# Tuning a minibinder against 3-beta hydroxysteroid dehydrogenase

An asparagine stands out at the end of an otherwise hydrophobic strand in the target, 3-beta hydroxysteroid dehydrogenase from Rhodospirillales. That strand, a glycine-rich loop and neighboring helices form the site for a 65-residue minibinder. All structures and outcomes here are computed, not measured.

Target: MVAIQEHFGGLHVLVNGAGIELVRKIEDTSLADFRKVMAVNLDGVFLGIKYAIPAMRDTQQSMGGGSIINISSVAGIQGHMRQIAYAGSKGGVRLMTKAAAAEAAQYGYNVRINSVHPGTIETPMVQGMIAHRDEEGQKAALEKIRQMHPIGRLGQPIDIANAILFLASDASSFMTGSEVIVDGGMTATG

Starting binder: MLSHKEVYEKWLEAKEEYGLSDFQELKPDDVLLKVDKVVVDGQEYLIVFIERGGIVYVVVIPLNN

A model of the two together, with the target as the first chain:
């Protein structure tokens, strides 16, 4: 992951990337598992925002405000089967971002708060989801996932890192409460 | 408060068990800023704030007890 380098002395950029996934039929999703997903994905982002705002507001050596970047998902925008808990959590991150941005602006905190919505990114998590299959089955599963992205490939960590850098920089100075979708066209055509 | 080493070990356990996102990867040389413990329905979590390259990240670690 590429990060903007800053010296110690103040909080300027915070990334809330907390997440676990749960792939399960609605009927098989226990309330305990549902709450676990919420506690990690939703409470984690809430606490990150809660702690970041006063730290960013109180940084007196910075001319600029803060930038909080919350990692949601395409699952926070578009529904997919067997993701009821995950989608609920990522939809919550999406709307909490807007609520927090509105409040920060109203109170003049000089903190921008935006969300990033990745599609499928090639990571150990994706490999773990298909690792039970043989080699030919893994290739077929990856091809199905790739076809969900009109651009013709899975995302890479650098694709998300570039969106984070943009949102961390003054290039996005007029963006708050915004959704930055980085999904290779998945939600544009589905 | 847990030490940096203890926090990193808990991260490794959680990554193996839960498949945590690589976007919030905890590295052994991250600068540990703050650790809070949260309990939700009897499940404990660490909320870990780290700094890497001038950016603060939040890493949430479920504890197995």
């Amino acid at each position: 992951m590429v990060a903007i380098q800053e010296h110690f002395g103040g909080l300027h950029v915070l990334v809330n990337g907390a997440g676990i996934e749960l792939v399960r039929k609605i009927e098989d999703t226990s309330l305990a598992d549902f709450r676990k997903v919420m506690a990690v994905n939703l409470d984690g982002v809430f606490l990150g925002i809660k702690y970041a705002i006063p730290a960013m507001r109180d940084t007196q050596q910075s001319m600029g405000g803060g930038s909080i970047i919350n990692i949601s998902s395409v699952a926070g925008i578009q529904g997919h089967m067997r993701q009821i808990a995950y989608a609920g959590s990522k939809g919550g991150v999406r709307l909490m971002t807007k609520a927090a941005a509105a409040e920060a602006a109203q109170y003049g905190y000089n903190v921008r708060i935006n969300s990033v919505h990745p599609g499928t990114i090639e990571t150990p998590m994706v490999q773990g989801m298909i690792a039970h299959r043989d080699e030919e089955g893994q290739k077929a599963a990856l091809e199905k996932i790739r076809q969900m992205h009109p651009i013709g490939r899975l995302g890479q960590p650098i694709d998300i890192a570039n969106a984070i850098l943009f949102l961390a920089s003054d290039a996005s100075s007029f963006m708050t409460g915004s959704e930055v979708i980085v999904d290779g066209g998945m939600t544009a055509t589905g | 408060m847990l030490s940096h080493k203890e926090v990193y070990e808990k991260w490794l356990e959680a990554k193996e068990e839960y498949g945590l996102s690589d976007f919030q990867e905890l590295k052994p040389d991250d600068v540990l800023l703050k650790v809070d413990k949260v309990v939700v329905d009897g499940q404990e979590y660490l909320i870990v704030f780290i700094e890497r390259g001038g950016i603060v990240y939040v890493v949430v670690i479920p504890l197995n007890n």

Mutations always refer to the binder, and each variant is built on and compared with the best design so far.

## Variant 1

Q: What does Asp22Phe/Val40Ile/Val58Ser do?

A: It is predicted to boost binding greatly and becomes the best design so far. Ser58, in the binder's third strand, keeps valine's backbone pairing with target Val15 but trades contact with Leu14 for a hydrogen bond to Asn16. Ile40 reaches target Ala39 and Asp43, which valine only grazed, while the loop's Phe22 exchanges target Pro124 for Ile121. No single mutation can be credited.

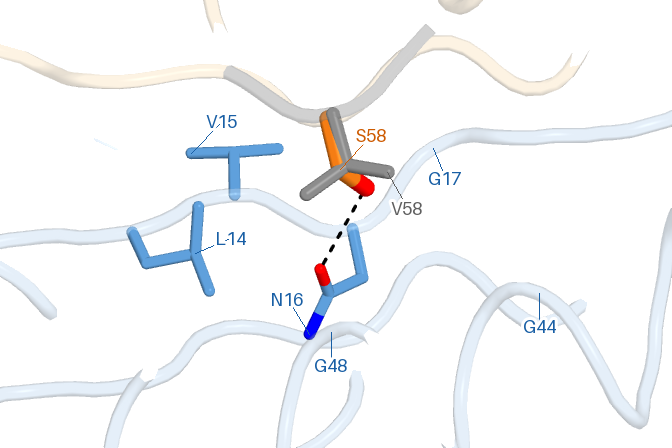
Val58Ser near target Leu14, Val15 and Asn16, with the old side chain gray, the new one orange and target residues blue. Throughout, dashed lines are the polar contacts of just the one model drawn; only those that persist from model to model count as bonds in the text.

## Variant 2

Q: How does Leu33Trp/Asp41Gln fare?

A: Predicted binding holds steady, and the variant is not kept. In the first strand, Trp33 gives up target Ile4 and Phe8, retains His7 and adds Leu11. Neutral Gln41 cannot form aspartate's salt bridge with target Arg35, which may therefore be dispensable.

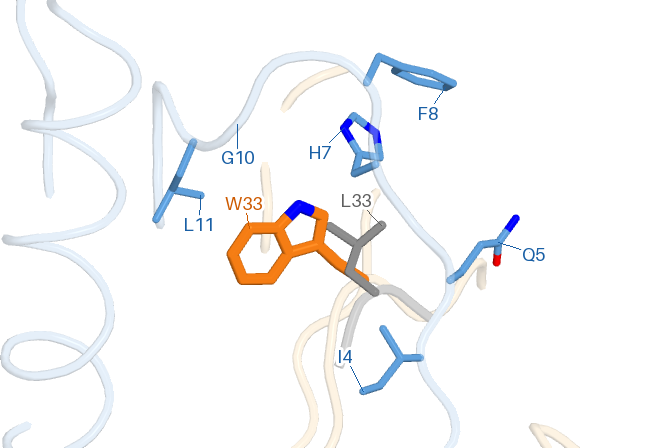
Leu33Trp beside target Ile4, His7, Phe8 and Leu11.

## Variant 3

Q: What follows from Phe23Met/Lys34Arg/Tyr57Trp?

A: The trio is predicted to diminish binding sharply and is dropped. Phe23 lay against target Ile71, Ile160 and Ile164; methionine keeps only Ile71. Arg34 settles against target Met1 and Trp57 adds Ile164, but binder Asp36, Tyr45 and Ile47 lose contacts, perhaps because the bulkier residues shift the sheet.

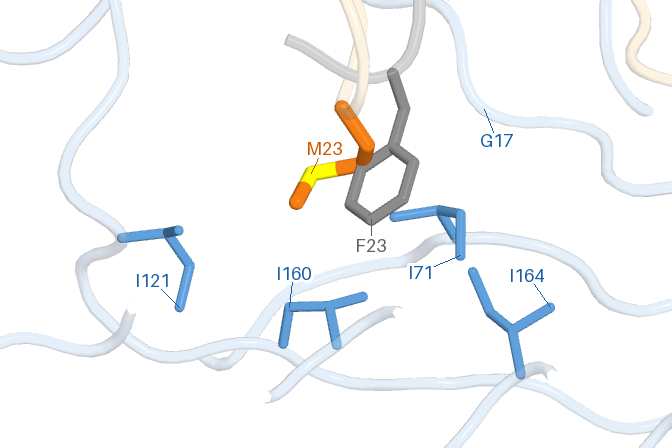
Phe23Met with target Ile71, Ile160 and Ile164.

## Variant 4

Q: What is the effect of Phe23Thr/Gln43Glu?

A: This pair is predicted to boost binding and is carried forward. Thr23 also gives up target Ile160 and Ile164, but keeps Ile71 and hydrogen-bonds to the backbone of Gly17. In the second strand, Glu43 forms a salt bridge with target Lys36, where glutamine had no lasting partner. Either polar link could be responsible.

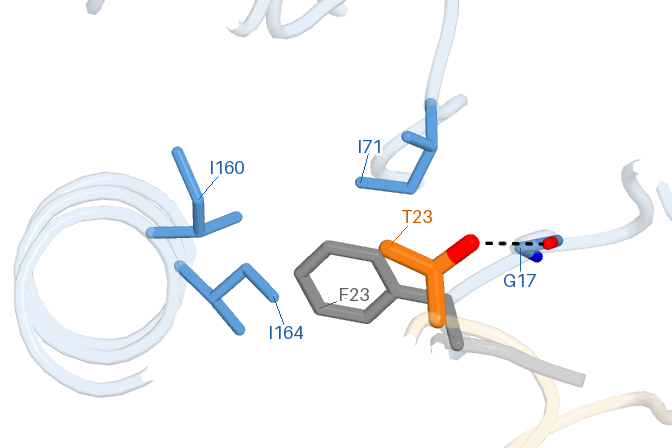
Phe23Thr among target Gly17, Ile71, Ile160 and Ile164.

## Variant 5

Q: What happens with Ile40Val/Ser58Val?

A: Restoring both valines is predicted to diminish binding greatly, so Ile40 and Ser58 stay. Val58 regains target Leu14 but has no hydroxyl for Asn16, and the shorter Val40 loses Ala39 and only brushes Asp43. At least one of these positions matters, though their shares cannot be separated.

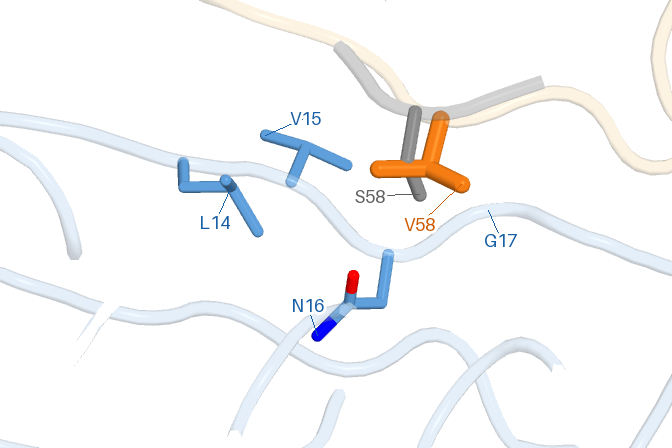
Ser58Val facing target Leu14, Val15 and Asn16.

## Variant 6

Q: How does Ser21Tyr/Asp41Thr/Phe49Leu compare?

A: It is expected to diminish binding and is set aside. Tyr21 keeps serine's backbone bond to target Gly19, reaches Ile20 and Met125, and hydrogen-bonds to Tyr86 and Lys90. However, neighboring Phe22 loses target Ile121, Thr123 and Ile160, and Leu49 swaps Met1 and Leu14 for Phe8. Position 41 stays marginal. The losses may outweigh tyrosine's gains.

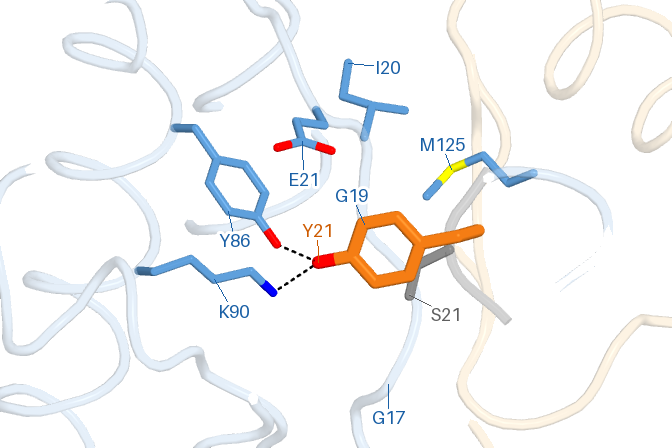
Ser21Tyr amid target Gly19, Ile20, Tyr86, Lys90 and Met125.

## Variant 7

Q: What does Ser21Met/Lys34Tyr change?

A: The prediction is diminished binding, so neither mutation is kept. Met21 loses the backbone bond to target Gly19 and merely skims that loop. Tyr34 rests on target Ala3 and Ile4, where lysine made little contact. Both larger residues tried at 21 accompany setbacks, suggesting that this loop position suits a small one.

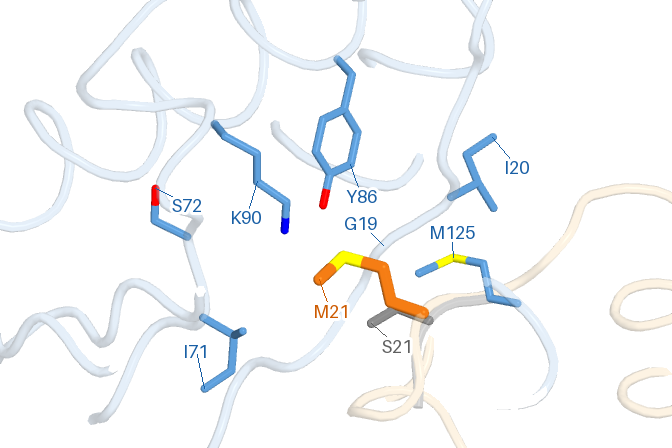
Ser21Met near target Gly19, Ile20 and Met125.

## Variant 8

Q: What comes of Phe22Leu/Leu33Ala?

A: These mutations are predicted to diminish binding and are discarded. Phe22 spanned target Ile121, Thr123, Pro157 and Ile160, whereas leucine finds no stable partner. Binder Thr23 and Gln24 also lose contacts, so the ring may steady the loop. Ala33 touches target Phe8 instead of Ile4.

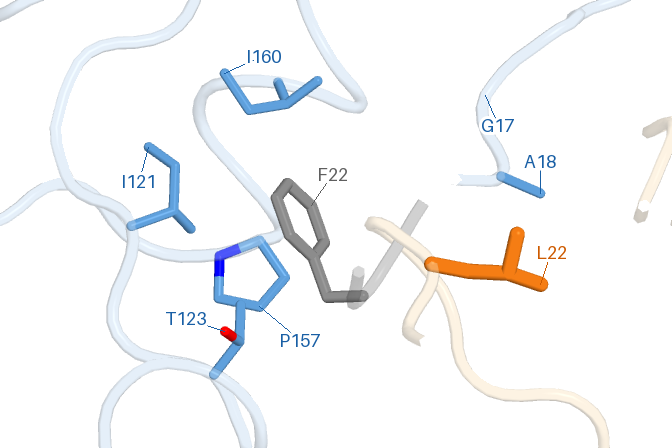
Phe22Leu beside target Ile121, Thr123, Pro157 and Ile160.

## Variant 9

Q: What does Ile47Leu/Tyr57Phe do?

A: It leaves predicted binding essentially unchanged and is not adopted. Binder position 47, in the second strand, still meets target Leu47, and the ring at 57 still covers Val15. Tyrosine's hydroxyl appears to contribute little.

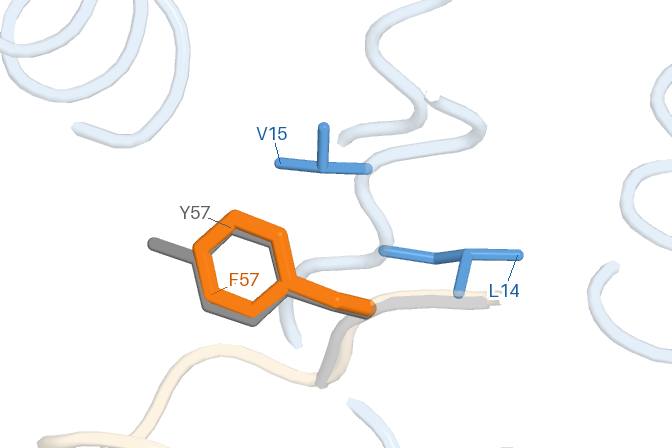
Tyr57Phe next to target Leu14 and Val15.

## Variant 10

Q: How does Phe22Gly/Asp41Asn/Tyr45Arg fare?

A: It is predicted to diminish binding severely and is rejected. Glycine removes the hydrophobic contacts at 22, binder Thr23 again loses its packing, and Asn41 drops a faint contact with target Arg35. Arg45 keeps target Ala39 and gains a salt bridge to Asp43 but loses Val40. The charge pair apparently cannot make up for the missing rings.

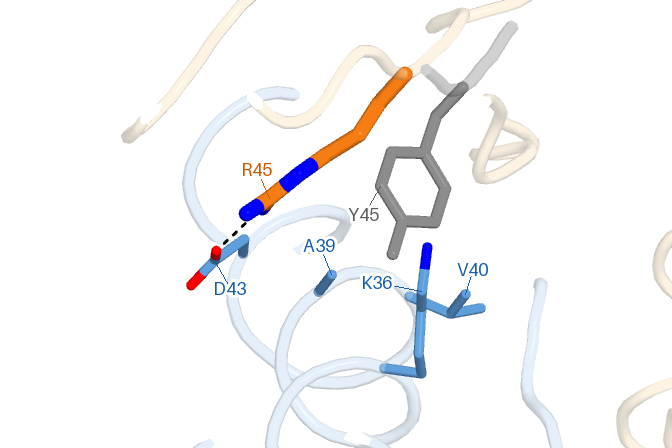
Tyr45Arg against target Ala39, Val40 and Asp43.

## Variant 11

Q: What is the result of Tyr57Phe/Val59Gln?

A: The pair is predicted to boost binding and becomes the best design so far. Phe57 stays on target Val15, while Gln59 lightly touches Ala18 and Gly19, which valine did not. The binder's loop rearranges: Ser21 bonds to the backbone of target Glu21 instead of Gly19, and Leu20 takes over target Ile20 and Lys36 from Tyr18. Variant 9 hints that Gln59 is the cause, though it was never tried alone.

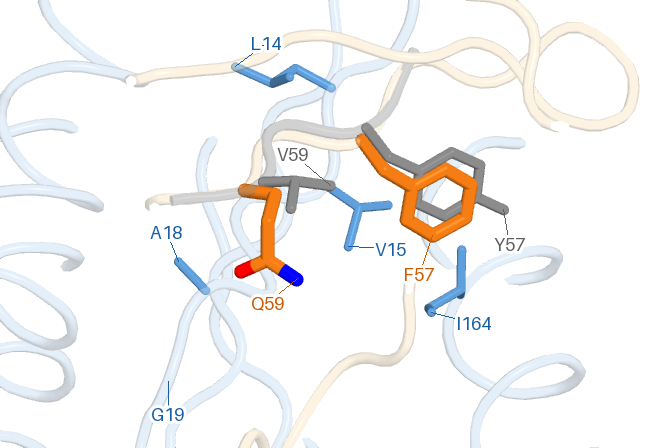
Tyr57Phe/Val59Gln alongside target Val15, Ala18 and Gly19.

## Variant 12

Q: What follows from Leu20Ile/Ile47Leu?

A: It is predicted to diminish binding greatly and is dropped. Isoleucine at binder position 20 retains target Ile20 but cedes Lys36 to binder Tyr18. Position 47 keeps its partner. Since Ile47Leu seemed tolerated in variant 9, isoleucine's branch near the backbone may fit the loop poorly.

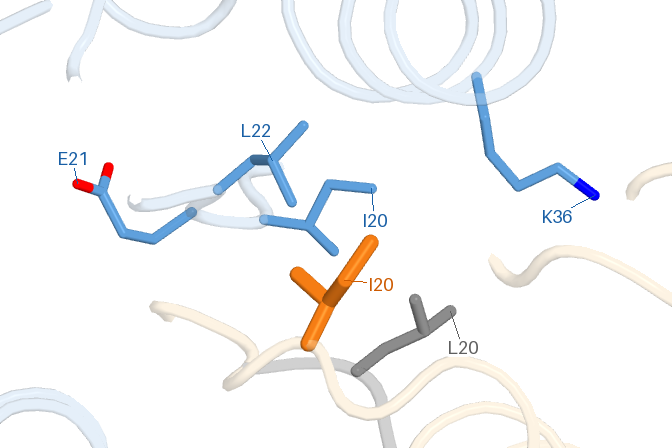
Leu20Ile near target Ile20 and Lys36.

## Variant 13

Q: What about Leu20Ile/Ile47Leu/Gly53Asp?

A: This too is expected to diminish binding sharply and is not kept. Binder position 20 again loses target Lys36, although position 47 adds Tyr51. Position 53, in a turn, stays clear of the target with either residue, so the shared mutations are the likelier cause.

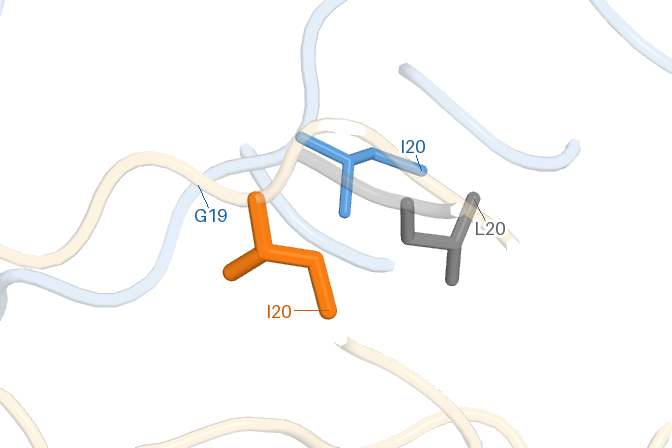
Leu20Ile by target Gly19 and Ile20, with the old binder laid onto the new pose.

## Variant 14

Q: How does Ile47Met/Ser58His compare?

A: A large drop in binding is predicted, and the best design so far stands. Met47 still meets target Leu47. His58 preserves serine's bonds to target Val15 and Asn16, adds a backbone bond to Gly17, and presses against Leu14 and Gly44. Those contacts do not explain the drop, though the ring may crowd a tight space.

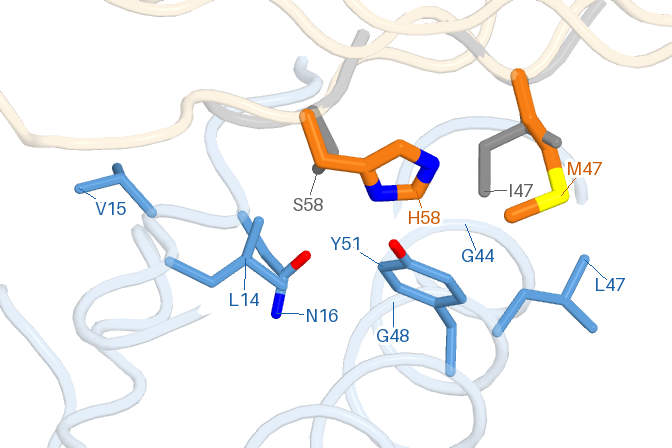
Ser58His/Ile47Met among target Leu14, Asn16, Gly44 and Leu47.

## Variant 15

Q: What does Val56Asn/Ser58Met do?

A: It is predicted to diminish binding greatly and is set aside. Asn56 puts a polar group against target Leu11 and Leu14 and loses valine's backbone pairing with Val13. Met58 gains backbone bonds to target Gly17 and Ala18 and reaches Gly44, but touches Asn16 without hydrogen-bonding to it. Both side chains look mismatched to their surroundings.

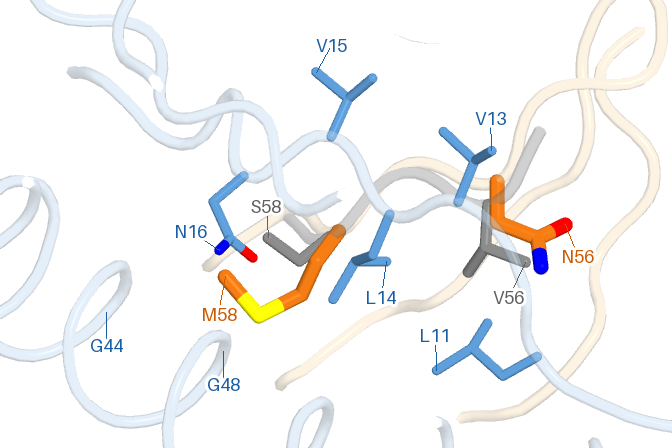
Ser58Met/Val56Asn with target Leu11, Val13, Leu14, Asn16 and Gly44.

## Variant 16

Q: What is the effect of Lys15Leu/Phe57Asn?

A: Steeply diminished binding is predicted, so the pair is discarded. Position 15, in the binder's helix, has no steady target contact before or after. Asn57 only grazes target Val15, and binder Leu20 loses Lys36. Removing the ring from a hydrophobic partner is the more plausible cause.

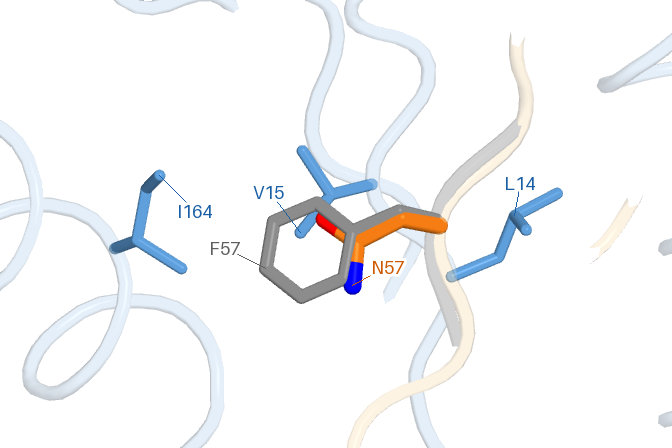
Phe57Asn beside target Leu14 and Val15.

## Variant 17

Q: What happens with Lys34Trp/Asn65Asp?

A: Predicted binding is about the same, and the variant is not adopted. Trp34 lies on target Ala3 and Ile4 instead of lysine's partner, Met1, while the terminal position 65 remains only loosely near Lys36. Binder Asp41's salt bridge to Arg35 disappears, again with no apparent cost.

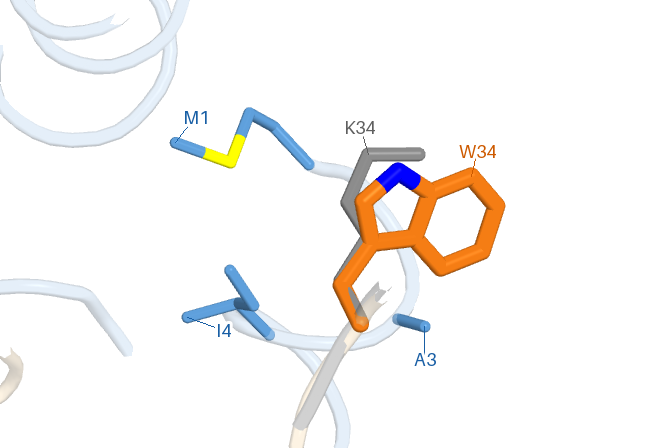
Lys34Trp near target Met1, Ala3 and Ile4.

## The final design

The overall best is variant 11, carrying Asp22Phe/Phe23Thr/Val40Ile/Gln43Glu/Tyr57Phe/Val58Ser/Val59Gln. It has a confidently modelled interface and is predicted to bind far better than the start.

Final binder: MLSHKEVYEKWLEAKEEYGLSFTQELKPDDVLLKVDKVVIDGEEYLIVFIERGGIVFSQVIPLNN

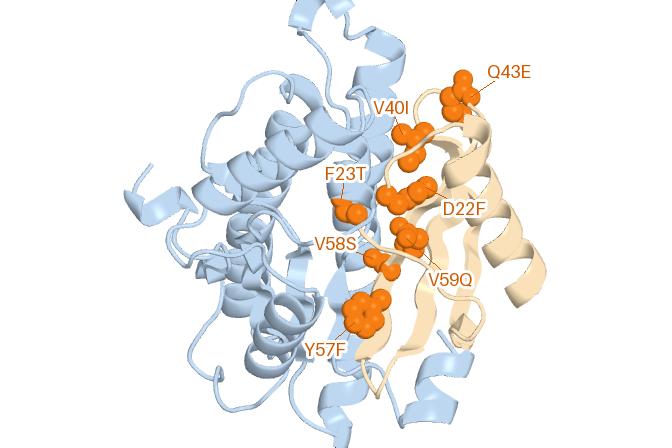
The final complex, with the target pale blue, the binder pale orange and side chains that differ from the start as orange spheres.

## What this target wants

The predictions favor a binder strand paired with the backbone of target Val13 and Val15. Along it, they favor hydrophobic Val56 against Leu11 and Leu14, an aromatic ring at 57 over Val15, and small, polar Ser58 bonded to Asn16. Gln59 may help position the nearby loop.

Against the target's helices, the favored designs use hydrophobic side chains: Ile40 and Tyr45 around Ala39, Ile47 on Leu47, and Phe49 on Tyr51. In the binder's loop, they keep Leu20, small Ser21, aromatic Phe22 and polar Thr23. In the final model, Phe22 has moved to target Ile20 and Thr23 to Gly19, Tyr86 and Met125.

Binder positions 33, 34 and 41 seem more forgiving. The predictions discourage valine or bulky residues at 58, asparagine at 56 or 57, isoleucine at 20, large residues at 21, and removing the ring at 22, though each was tried only alongside other mutations.